The target is a tetratricopeptide repeat protein from the TACK group.

Target sequence: MSLPEIVSLINRGEYGTAINIMEKIVKDKSKPVKERLDYCVWIAECYKKMNDLKSGGDWYLEAVKIVLSQDIDLRLKAKQALPYCEKALENYREGGDALDVMEAVKLKQRLQELSK

Starting antibody Fv, numbered sequentially along each chain: VH: DVQLQESGPSLVKPSQTLSLTCSVTGDSITSQVWSWIRKFPGNRLEYMGYVDNKGRSYYNPSLKSRISITRDTSKNQYYLDLNSVTTEDTATYYCANNDLDYWGQGTLVTVSA VL: DIVLTQSPATLSVTPGNSVSLSCRASQSLLGVVHWYQQKSHESPRLLIKAASERMSGIPSRFSGSGSGTDFTLSINSVETEDFGMYFCQQNIFTPYTFGGGTKLEIK

Backbone model:
Amino acid sequence: MSLPEIVSLINRGEYGTAINIMEKIVKDKSKPVKERLDYCVWIAECYKKMNDLKSGGDWYLEAVKIVLSQDIDLRLKAKQALPYCEKALENYREGGDALDVMEAVKLKQRLQELSK
Amino acid sequence: DVQLQESGPSLVKPSQTLSLTCSVTGDSITSQVWSWIRKFPGNRLEYMGYVDNKGRSYYNPSLKSRISITRDTSKNQYYLDLNSVTTEDTATYYCANNDLDYWGQGTLVTVSA
Amino acid sequence: DIVLTQSPATLSVTPGNSVSLSCRASQSLLGVVHWYQQKSHESPRLLIKAASERMSGIPSRFSGSGSGTDFTLSINSVETEDFGMYFCQQNIFTPYTFGGGTKLEIK
């Protein structure tokens, strides 16, 4: 499995296969956090190409979860998590339900308070 | 083995709809994702959008609601419709697969009164 | 939208010399930038996929590198058939975007 192979799958519309490969990388805790976060973003963008903005939002929230799981200063990880939370909210407003939006707004507000 | 050919008018008047056809041979239209790209005078390329293997379409927001990309599986063709054109839409239009490794030859469309 | 800034806009070179073309992205692209060549009156041709994978049939004098926001296309010992336009492209974030291009011309 190589980066060019994942690219070709996505460009050919084989999103499910590409997402399955990338999800295994995200779940592999031996991988650098940055790599796992980057693949969360790419998975979310694949769902956007499929017009599944709810799933896209869910994967941006997975990125938030990974950032917050780090053993680092709470203010710093809250600050790191905010952009992903904002992307989750953006996705949910476009294609999620009212509950998804409400929960993402609450999370964003909490992260903003923690990042101070 | 995969070949793409654009067809349609070379001259369109302002405010009209630009309509182009891409004919695909050597592959089924349903086996890939198919794209439209245009190149403006001055060598600027713009990705316009695609139609995917399930018939879903994506459009560049810069084209807003003016663009439609559709397909006809029985003819093995896909189409570009661009509404309300202005002289700023003058460009060479290309069809291509979404991997962007198979391109048509391109067709110059001039928008002029 | 992701902006891809290519530099220089024009590169004049004597055949036999080597050149490097730059593509800088407005945000990280996960190492996923593609390079295209377009000669006069031709369609674009994919040279390099995902920053560094040379496509089948592309001469070994072409190579790509880079990650994050900075990407480079290198042409070792430029040949006369290499003159034309070169574009970088990204397809991670919608809308997909191209760089403004570098024109490679004879000195």

All structures and outcomes here were computed rather than measured, with each swap's effect inferred from a prediction of the interface.

The first candidate combined light-chain Thr94Gly and Tyr96Phe in CDR-L3. Thr94 had hydrogen-bonded to the target's Lys48, and Tyr96 had rested against the target's Lys49. The pair was predicted to destabilize the complex severely. No reliable binding pose emerged. Both swaps removed a hydroxyl, and glycine also loosens the backbone, so lost polar contacts or a floppier loop could have been responsible.

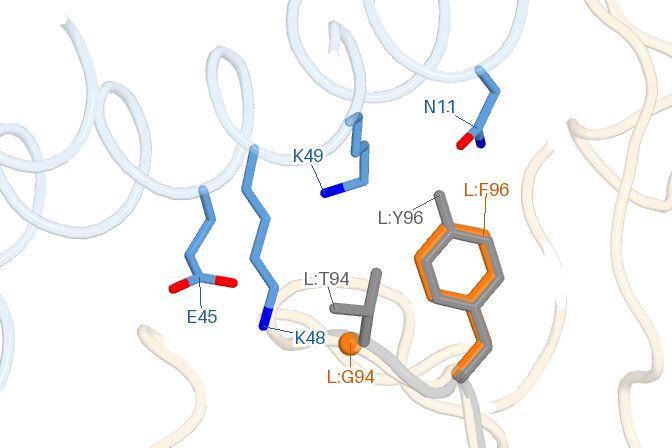
Light-chain Thr94Gly and Tyr96Phe overlaid on the earlier pose near target Asn11, Glu45, Lys48 and Lys49, with old side chains gray, new ones orange and target residues blue. Each close-up shows one of several predicted models, with close polar atoms joined by dashes; the discussion ignores those that don't recur across predictions.

In CDR-L1, light-chain Gly31Pro was paired with Val32Gln. Gly31 had only grazed the target's Leu3, while Val32 had nestled against target Leu3, Val7 and Trp42. The prediction was a far less stable complex, and the antibody could not be placed with confidence. A polar glutamine is a poor match for that greasy patch, though proline may also have bent the loop unfavorably.

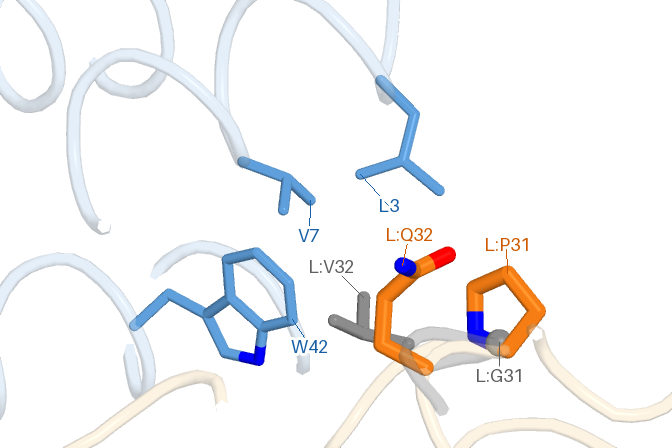
Light-chain Gly31Pro and Val32Gln beside target Leu3, Val7 and Trp42.

Heavy-chain Tyr50Phe came next, on its own. This CDR-H2 tyrosine had made only glancing contact with the target's Tyr15 and Lys49. Removing its hydroxyl was predicted to destabilize the complex greatly, leaving the pose uncertain. Such faint contacts do not explain so large an effect.

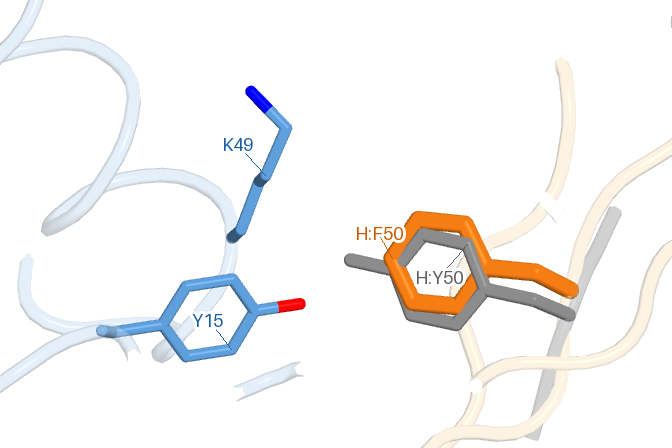
Heavy-chain Tyr50Phe near target Tyr15 and Lys49.

Another candidate joined heavy-chain Arg56Asn to light-chain Ile92Ser. Arg56, in CDR-H2, had lain against the target's Met50 and hydrogen-bonded to its backbone. Ile92, in CDR-L3, had packed against target Trp42 and made a backbone hydrogen bond to target Lys49. Predicted stability fell sharply, and no dependable pose was found. Both replacements were smaller and polar, so either might have given up useful nonpolar contact.

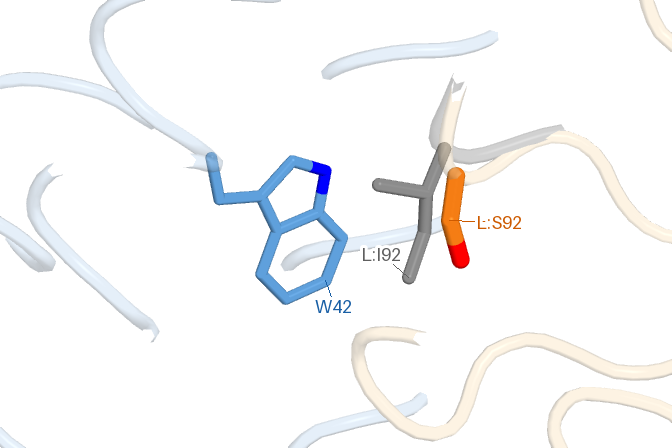
Light-chain Ile92Ser overlaid on the earlier pose beside target Trp42.

Light-chain Leu30Lys and Lys49Glu each altered a charge. Leu30, in CDR-L1, had touched the target's Asp38 and Trp42, and the light chain's framework Lys49 had leaned on target Val7. Together they were predicted to weaken the complex substantially. With no trustworthy pose, the cause was unclear, but a charged lysine may have been a poor substitute for leucine against the tryptophan ring.

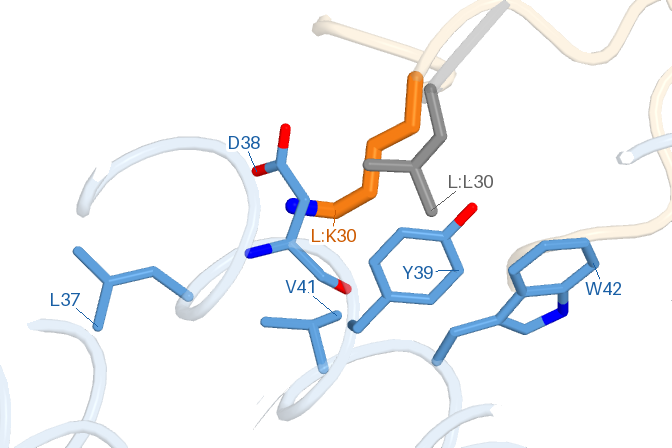
Light-chain Leu30Lys overlaid on the earlier pose near target Leu37, Asp38, Tyr39, Val41 and Trp42.

Heavy-chain Asp99Gln was then tried with light-chain Ile92Tyr. Asp99, in CDR-H3, had touched and hydrogen-bonded to the target's Asn11, while Ile92 had contacted target Trp42 and Lys49. Strong destabilization was predicted, again without a settled pose. The lost negative charge or the added aromatic bulk could have been to blame. The starting design remained the current lead.

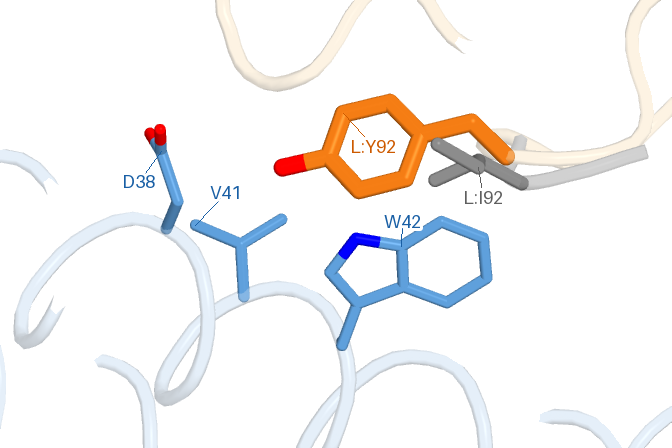
Light-chain Ile92Tyr near target Asp38, Val41 and Trp42.

The same two positions, facing target Asn11 on one side and Trp42 and Lys49 on the other, next received heavy-chain Asp99Glu and light-chain Ile92Pro. This combination was predicted to stabilize the complex and became the current lead. Glu99 hydrogen-bonded to the target's Ser8 and packed against its Asn11 and Arg12, while Pro92 sat against target Ile10 and Trp42.

Nearby, light-chain Phe93 gained contact with target Trp42, and light-chain Thr94 formed a hydrogen bond to target Glu45. Light-chain His34 and Lys49 let go of target Val7, and light-chain Ala50 left target Leu3, suggesting that the antibody had shifted. Glutamate offers the same charge as aspartate with more reach, and proline offers a compact, rigid nonpolar surface. Either or both may have helped.

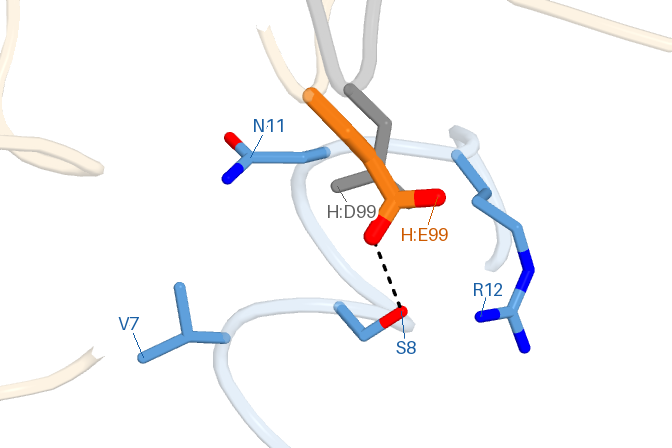
Heavy-chain Asp99Glu beside target Val7, Ser8, Asn11 and Arg12.

Light-chain Phe93Leu replaced a CDR-L3 ring that had been resting on the target's Val41 and Trp42. A more stable complex was predicted, and the swap was carried forward. Leu93 kept only the Trp42 contact, while light-chain Tyr96 gained a hydrogen bond to target Asn11. Leucine may have let the loop settle differently while still covering the tryptophan.

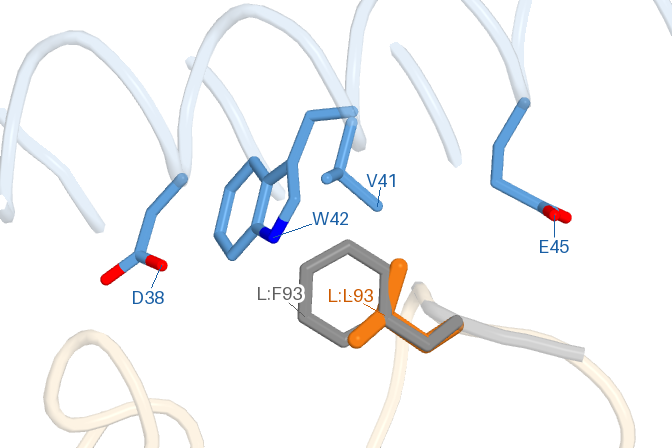
Light-chain Phe93Leu near target Asp38, Val41, Trp42 and Glu45.

Heavy-chain Asp52Lys reversed a charge in CDR-H2, where the aspartate had only brushed the target's Tyr15 and Lys49. The swap was predicted to destabilize the complex markedly. Lys52 did hydrogen-bond to the backbone of target Lys49, but light-chain Thr94 lost its bond to target Glu45. Placing a positive charge beside a target lysine probably cost more than the new bond returned.

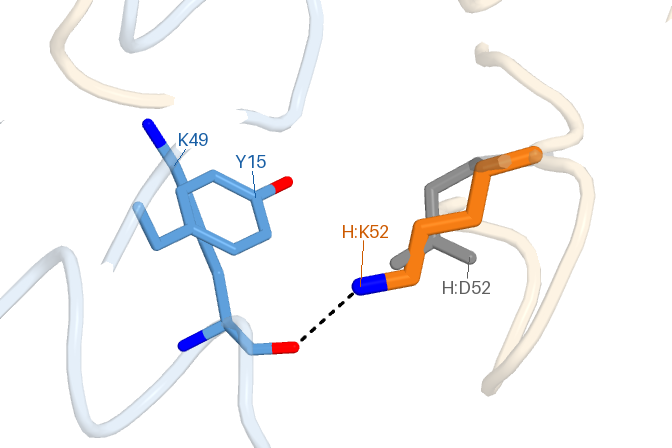
Heavy-chain Asp52Lys near target Tyr15 and Lys49.

The next candidate carried light-chain Leu30Thr and Tyr96Arg. In the current lead, Leu30 had spread across the target's Leu3, Asp38, Tyr39 and Trp42, and Tyr96 had hydrogen-bonded to target Asn11. The modelled complex came out much less stable. Thr30 made only a hydrogen bond to target Asp38, Arg96 scarcely reached target Asn11, and light-chain Leu93 slipped off target Trp42. Heavy-chain Tyr50 gained a bond to target Tyr15, but the new polar contacts apparently could not replace what was lost.

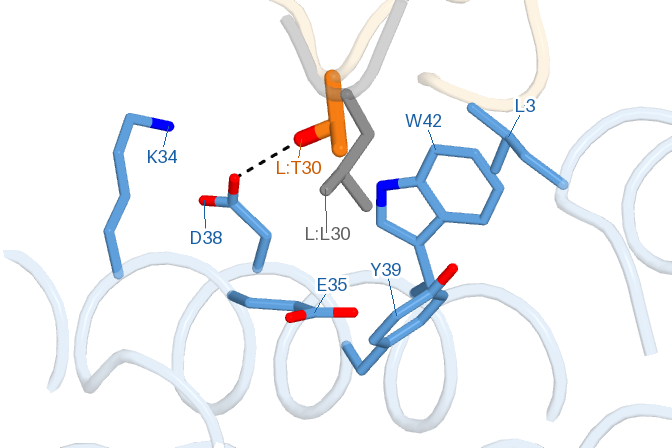
Light-chain Leu30Thr among target Leu3, Lys34, Glu35, Asp38, Tyr39 and Trp42.

Heavy-chain Tyr50Phe returned, now with light-chain Gly31Lys. Both old residues had been marginal, with Tyr50 skimming the target's Tyr15 and Lys49, and Gly31 skimming its Leu3. The two swaps were predicted to stabilize the complex, and both entered the current lead. Phe50 packed against target Lys49, while Lys31 still hardly touched target Leu3. Light-chain Pro92 added contact with target Val7, and light-chain Thr94 added a backbone hydrogen bond to target Glu45.

A phenyl ring can sit well along the hydrocarbon stem of a lysine. Yet Tyr50Phe alone had fared very poorly in the starting design, so the different result presumably depended on Lys31, on the swaps adopted in between, or on both.

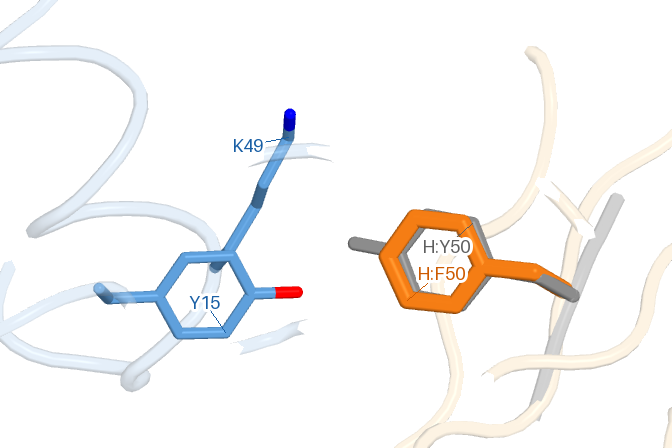
Heavy-chain Tyr50Phe beside target Tyr15 and Lys49.

Heavy-chain Glu99Asp and light-chain Leu93Phe restored two starting residues. Glu99 had hydrogen-bonded to the target's Ser8 and packed against its Ser8, Asn11 and Arg12, while Leu93 had touched target Trp42. Going back was predicted to cause a large loss of stability. Asp99 bonded to target Ser8 and Asn11 but no longer packed against Arg12, and Phe93 touched target Trp42 and Glu45. Heavy-chain Phe50 lost target Lys49, and light-chain Thr94 lost both bonds to target Glu45. The restored residues found partners of their own, but seemingly at their neighbors' expense.

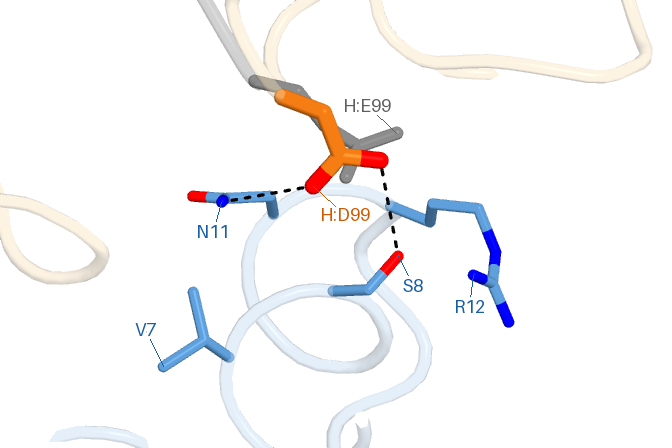
Heavy-chain Glu99Asp near target Val7, Ser8, Asn11 and Arg12.

Heavy-chain Asn98Lys was combined with light-chain Val32Leu. Asn98, in CDR-H3, had hydrogen-bonded to the backbone of the target's Asn11, and Val32 had sat against target Leu3 and Trp42. This candidate was predicted to be far less stable, and its pose could not be resolved. Both replacements were larger, so crowding at either site was plausible, as was loss of the asparagine's bond.

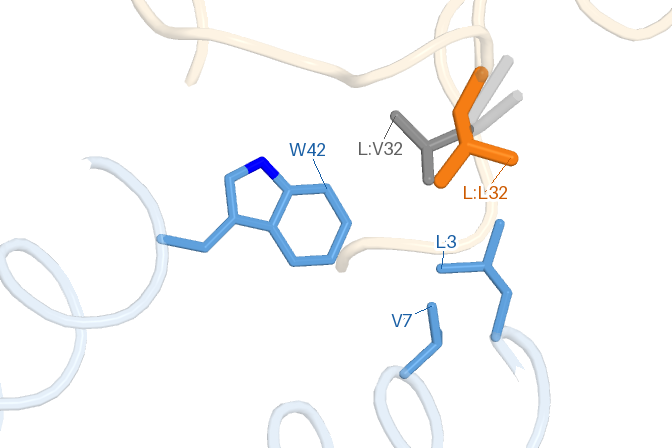
Light-chain Val32Leu beside target Leu3, Val7 and Trp42.

Light-chain Met55Val changed a CDR-L2 residue that had no consistent contact with the target. Predicted stability was essentially unchanged, and the current lead kept its methionine. Valine made no lasting contact either, as expected for a position outside the interface.

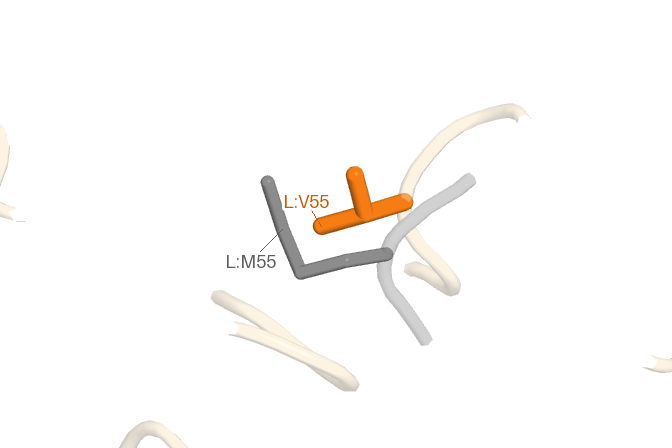
Light-chain Met55Val, with no target residue close enough to be drawn.

Heavy-chain Arg56Tyr put an aromatic ring where arginine had lain against the target's Met50. It was predicted to destabilize the complex heavily. Tyr56 found no steady partner, heavy-chain Phe50 came away from target Lys49, and light-chain Thr94 again lost both bonds to target Glu45. Arginine's long, flexible side chain may have held this edge of the interface in a way the stiff ring could not.

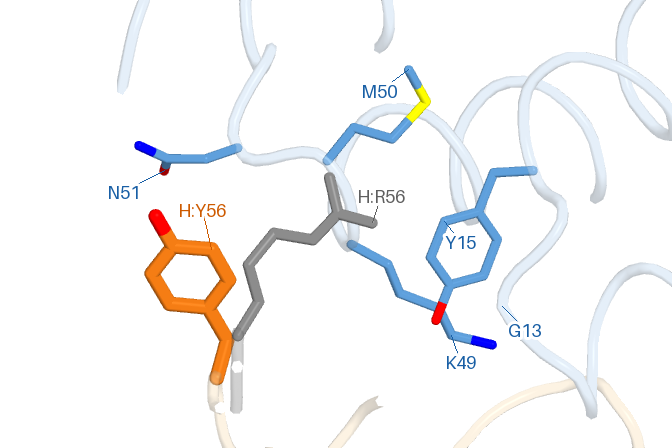
Heavy-chain Arg56Tyr near target Gly13, Tyr15, Lys49, Met50 and Asn51.

Light-chain Ala51Thr arrived together with light-chain Leu93Tyr. Ala51, in CDR-L2, had no regular contact with the target, and Leu93 had packed against target Trp42. The pair was predicted to stabilize the complex and took over as the current lead. Thr51 stayed out of contact, but Tyr93 packed against target Trp42 and Asp38 and hydrogen-bonded to the aspartate.

Packing also appeared between light-chain Val32 and target Val7, light-chain Thr94 and target Glu45, and light-chain Tyr96 and target Asn11, although Thr94 gave up its backbone bond. Tyrosine's hydroxyl can engage an acid in a way that neither phenylalanine nor leucine can. That made Tyr93 the likelier contributor, though it was never tested without Thr51.

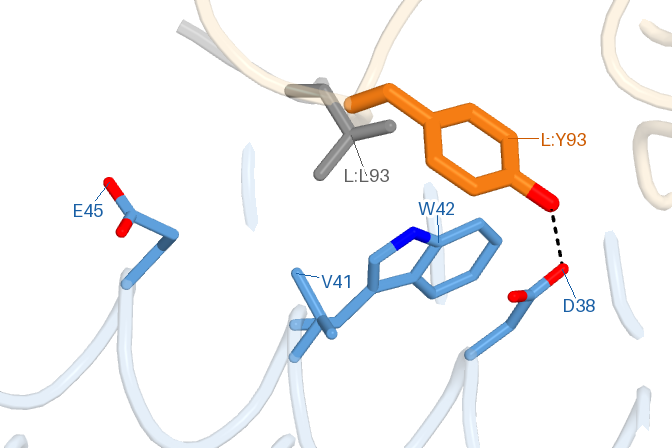
Light-chain Leu93Tyr beside target Asp38, Val41, Trp42 and Glu45.

Heavy-chain Asn98Tyr was tried alongside light-chain Pro92Met. Asn98 had bonded to the backbone of the target's Asn11, and Pro92 had fitted against target Val7, Ile10 and Trp42. The prediction showed a steep drop in stability, with no convincing pose. Tyrosine may have been too bulky for the asparagine's place, or methionine may have cost CDR-L3 the shape that proline imposed.

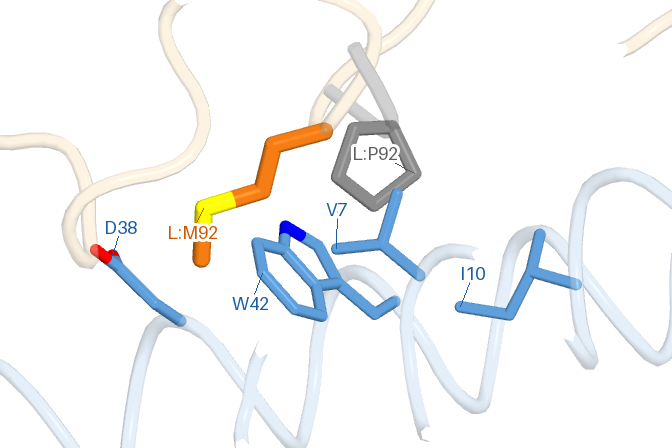
Light-chain Pro92Met overlaid on the earlier pose near target Val7, Ile10, Asp38 and Trp42.

The best design overall therefore carried heavy-chain Tyr50Phe and Asp99Glu with light-chain Gly31Lys, Ala51Thr, Ile92Pro and Phe93Tyr, the last reached by way of leucine. It was predicted to form a far more stable complex than the starting design, with a confidently modelled interface.

Final sequence: VH: DVQLQESGPSLVKPSQTLSLTCSVTGDSITSQVWSWIRKFPGNRLEYMGFVDNKGRSYYNPSLKSRISITRDTSKNQYYLDLNSVTTEDTATYYCANNELDYWGQGTLVTVSA VL: DIVLTQSPATLSVTPGNSVSLSCRASQSLLKVVHWYQQKSHESPRLLIKATSERMSGIPSRFSGSGSGTDFTLSINSVETEDFGMYFCQQNPYTPYTFGGGTKLEIK

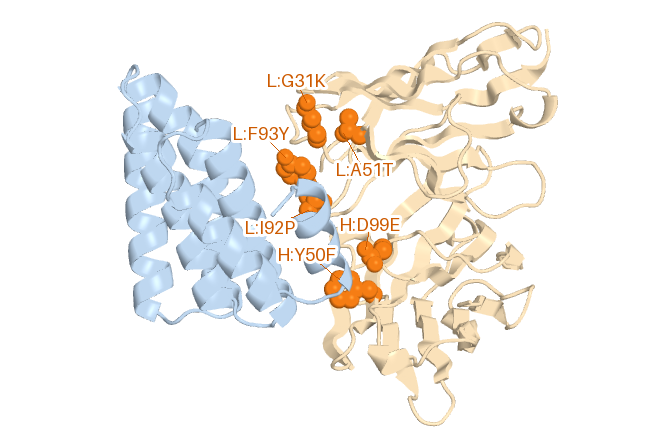
The whole final complex, with the target pale blue, the binder pale orange and the side chains that differ from the start shown as orange spheres.

For this target, the predictions favor close nonpolar cover over the helical patch formed by Leu3, Val7, Ile10 and Trp42. Light-chain Leu30, Val32 and Pro92 supplied it, with light-chain Tyr93 both covering target Trp42 and bonding to target Asp38. Candidates that put polar or charged residues at light-chain 30 or 32, or serine, tyrosine or methionine at 92, all fared poorly, though each also carried a second swap.

Around that patch, the predictions favor well-placed hydrogen-bonding groups. The target's Asn11 was held by heavy-chain Asn98 and light-chain Asn91 and Tyr96. A long acidic side chain at heavy-chain 99 reached target Ser8 and Arg12, and light-chain Thr94 engaged target Glu45, a bond that vanished in several destabilized candidates. Near target Lys49 and Met50, the favored arrangement was arginine at heavy-chain 56, aspartate at 52 and, only in the company of the other swaps, phenylalanine at 50.

The modelled results argue against lysine at heavy-chain 52, tyrosine at heavy-chain 56 and, less certainly, large side chains at heavy-chain 98. They also caution against accepting a new hydrogen bond at the cost of the packing and bonds around it.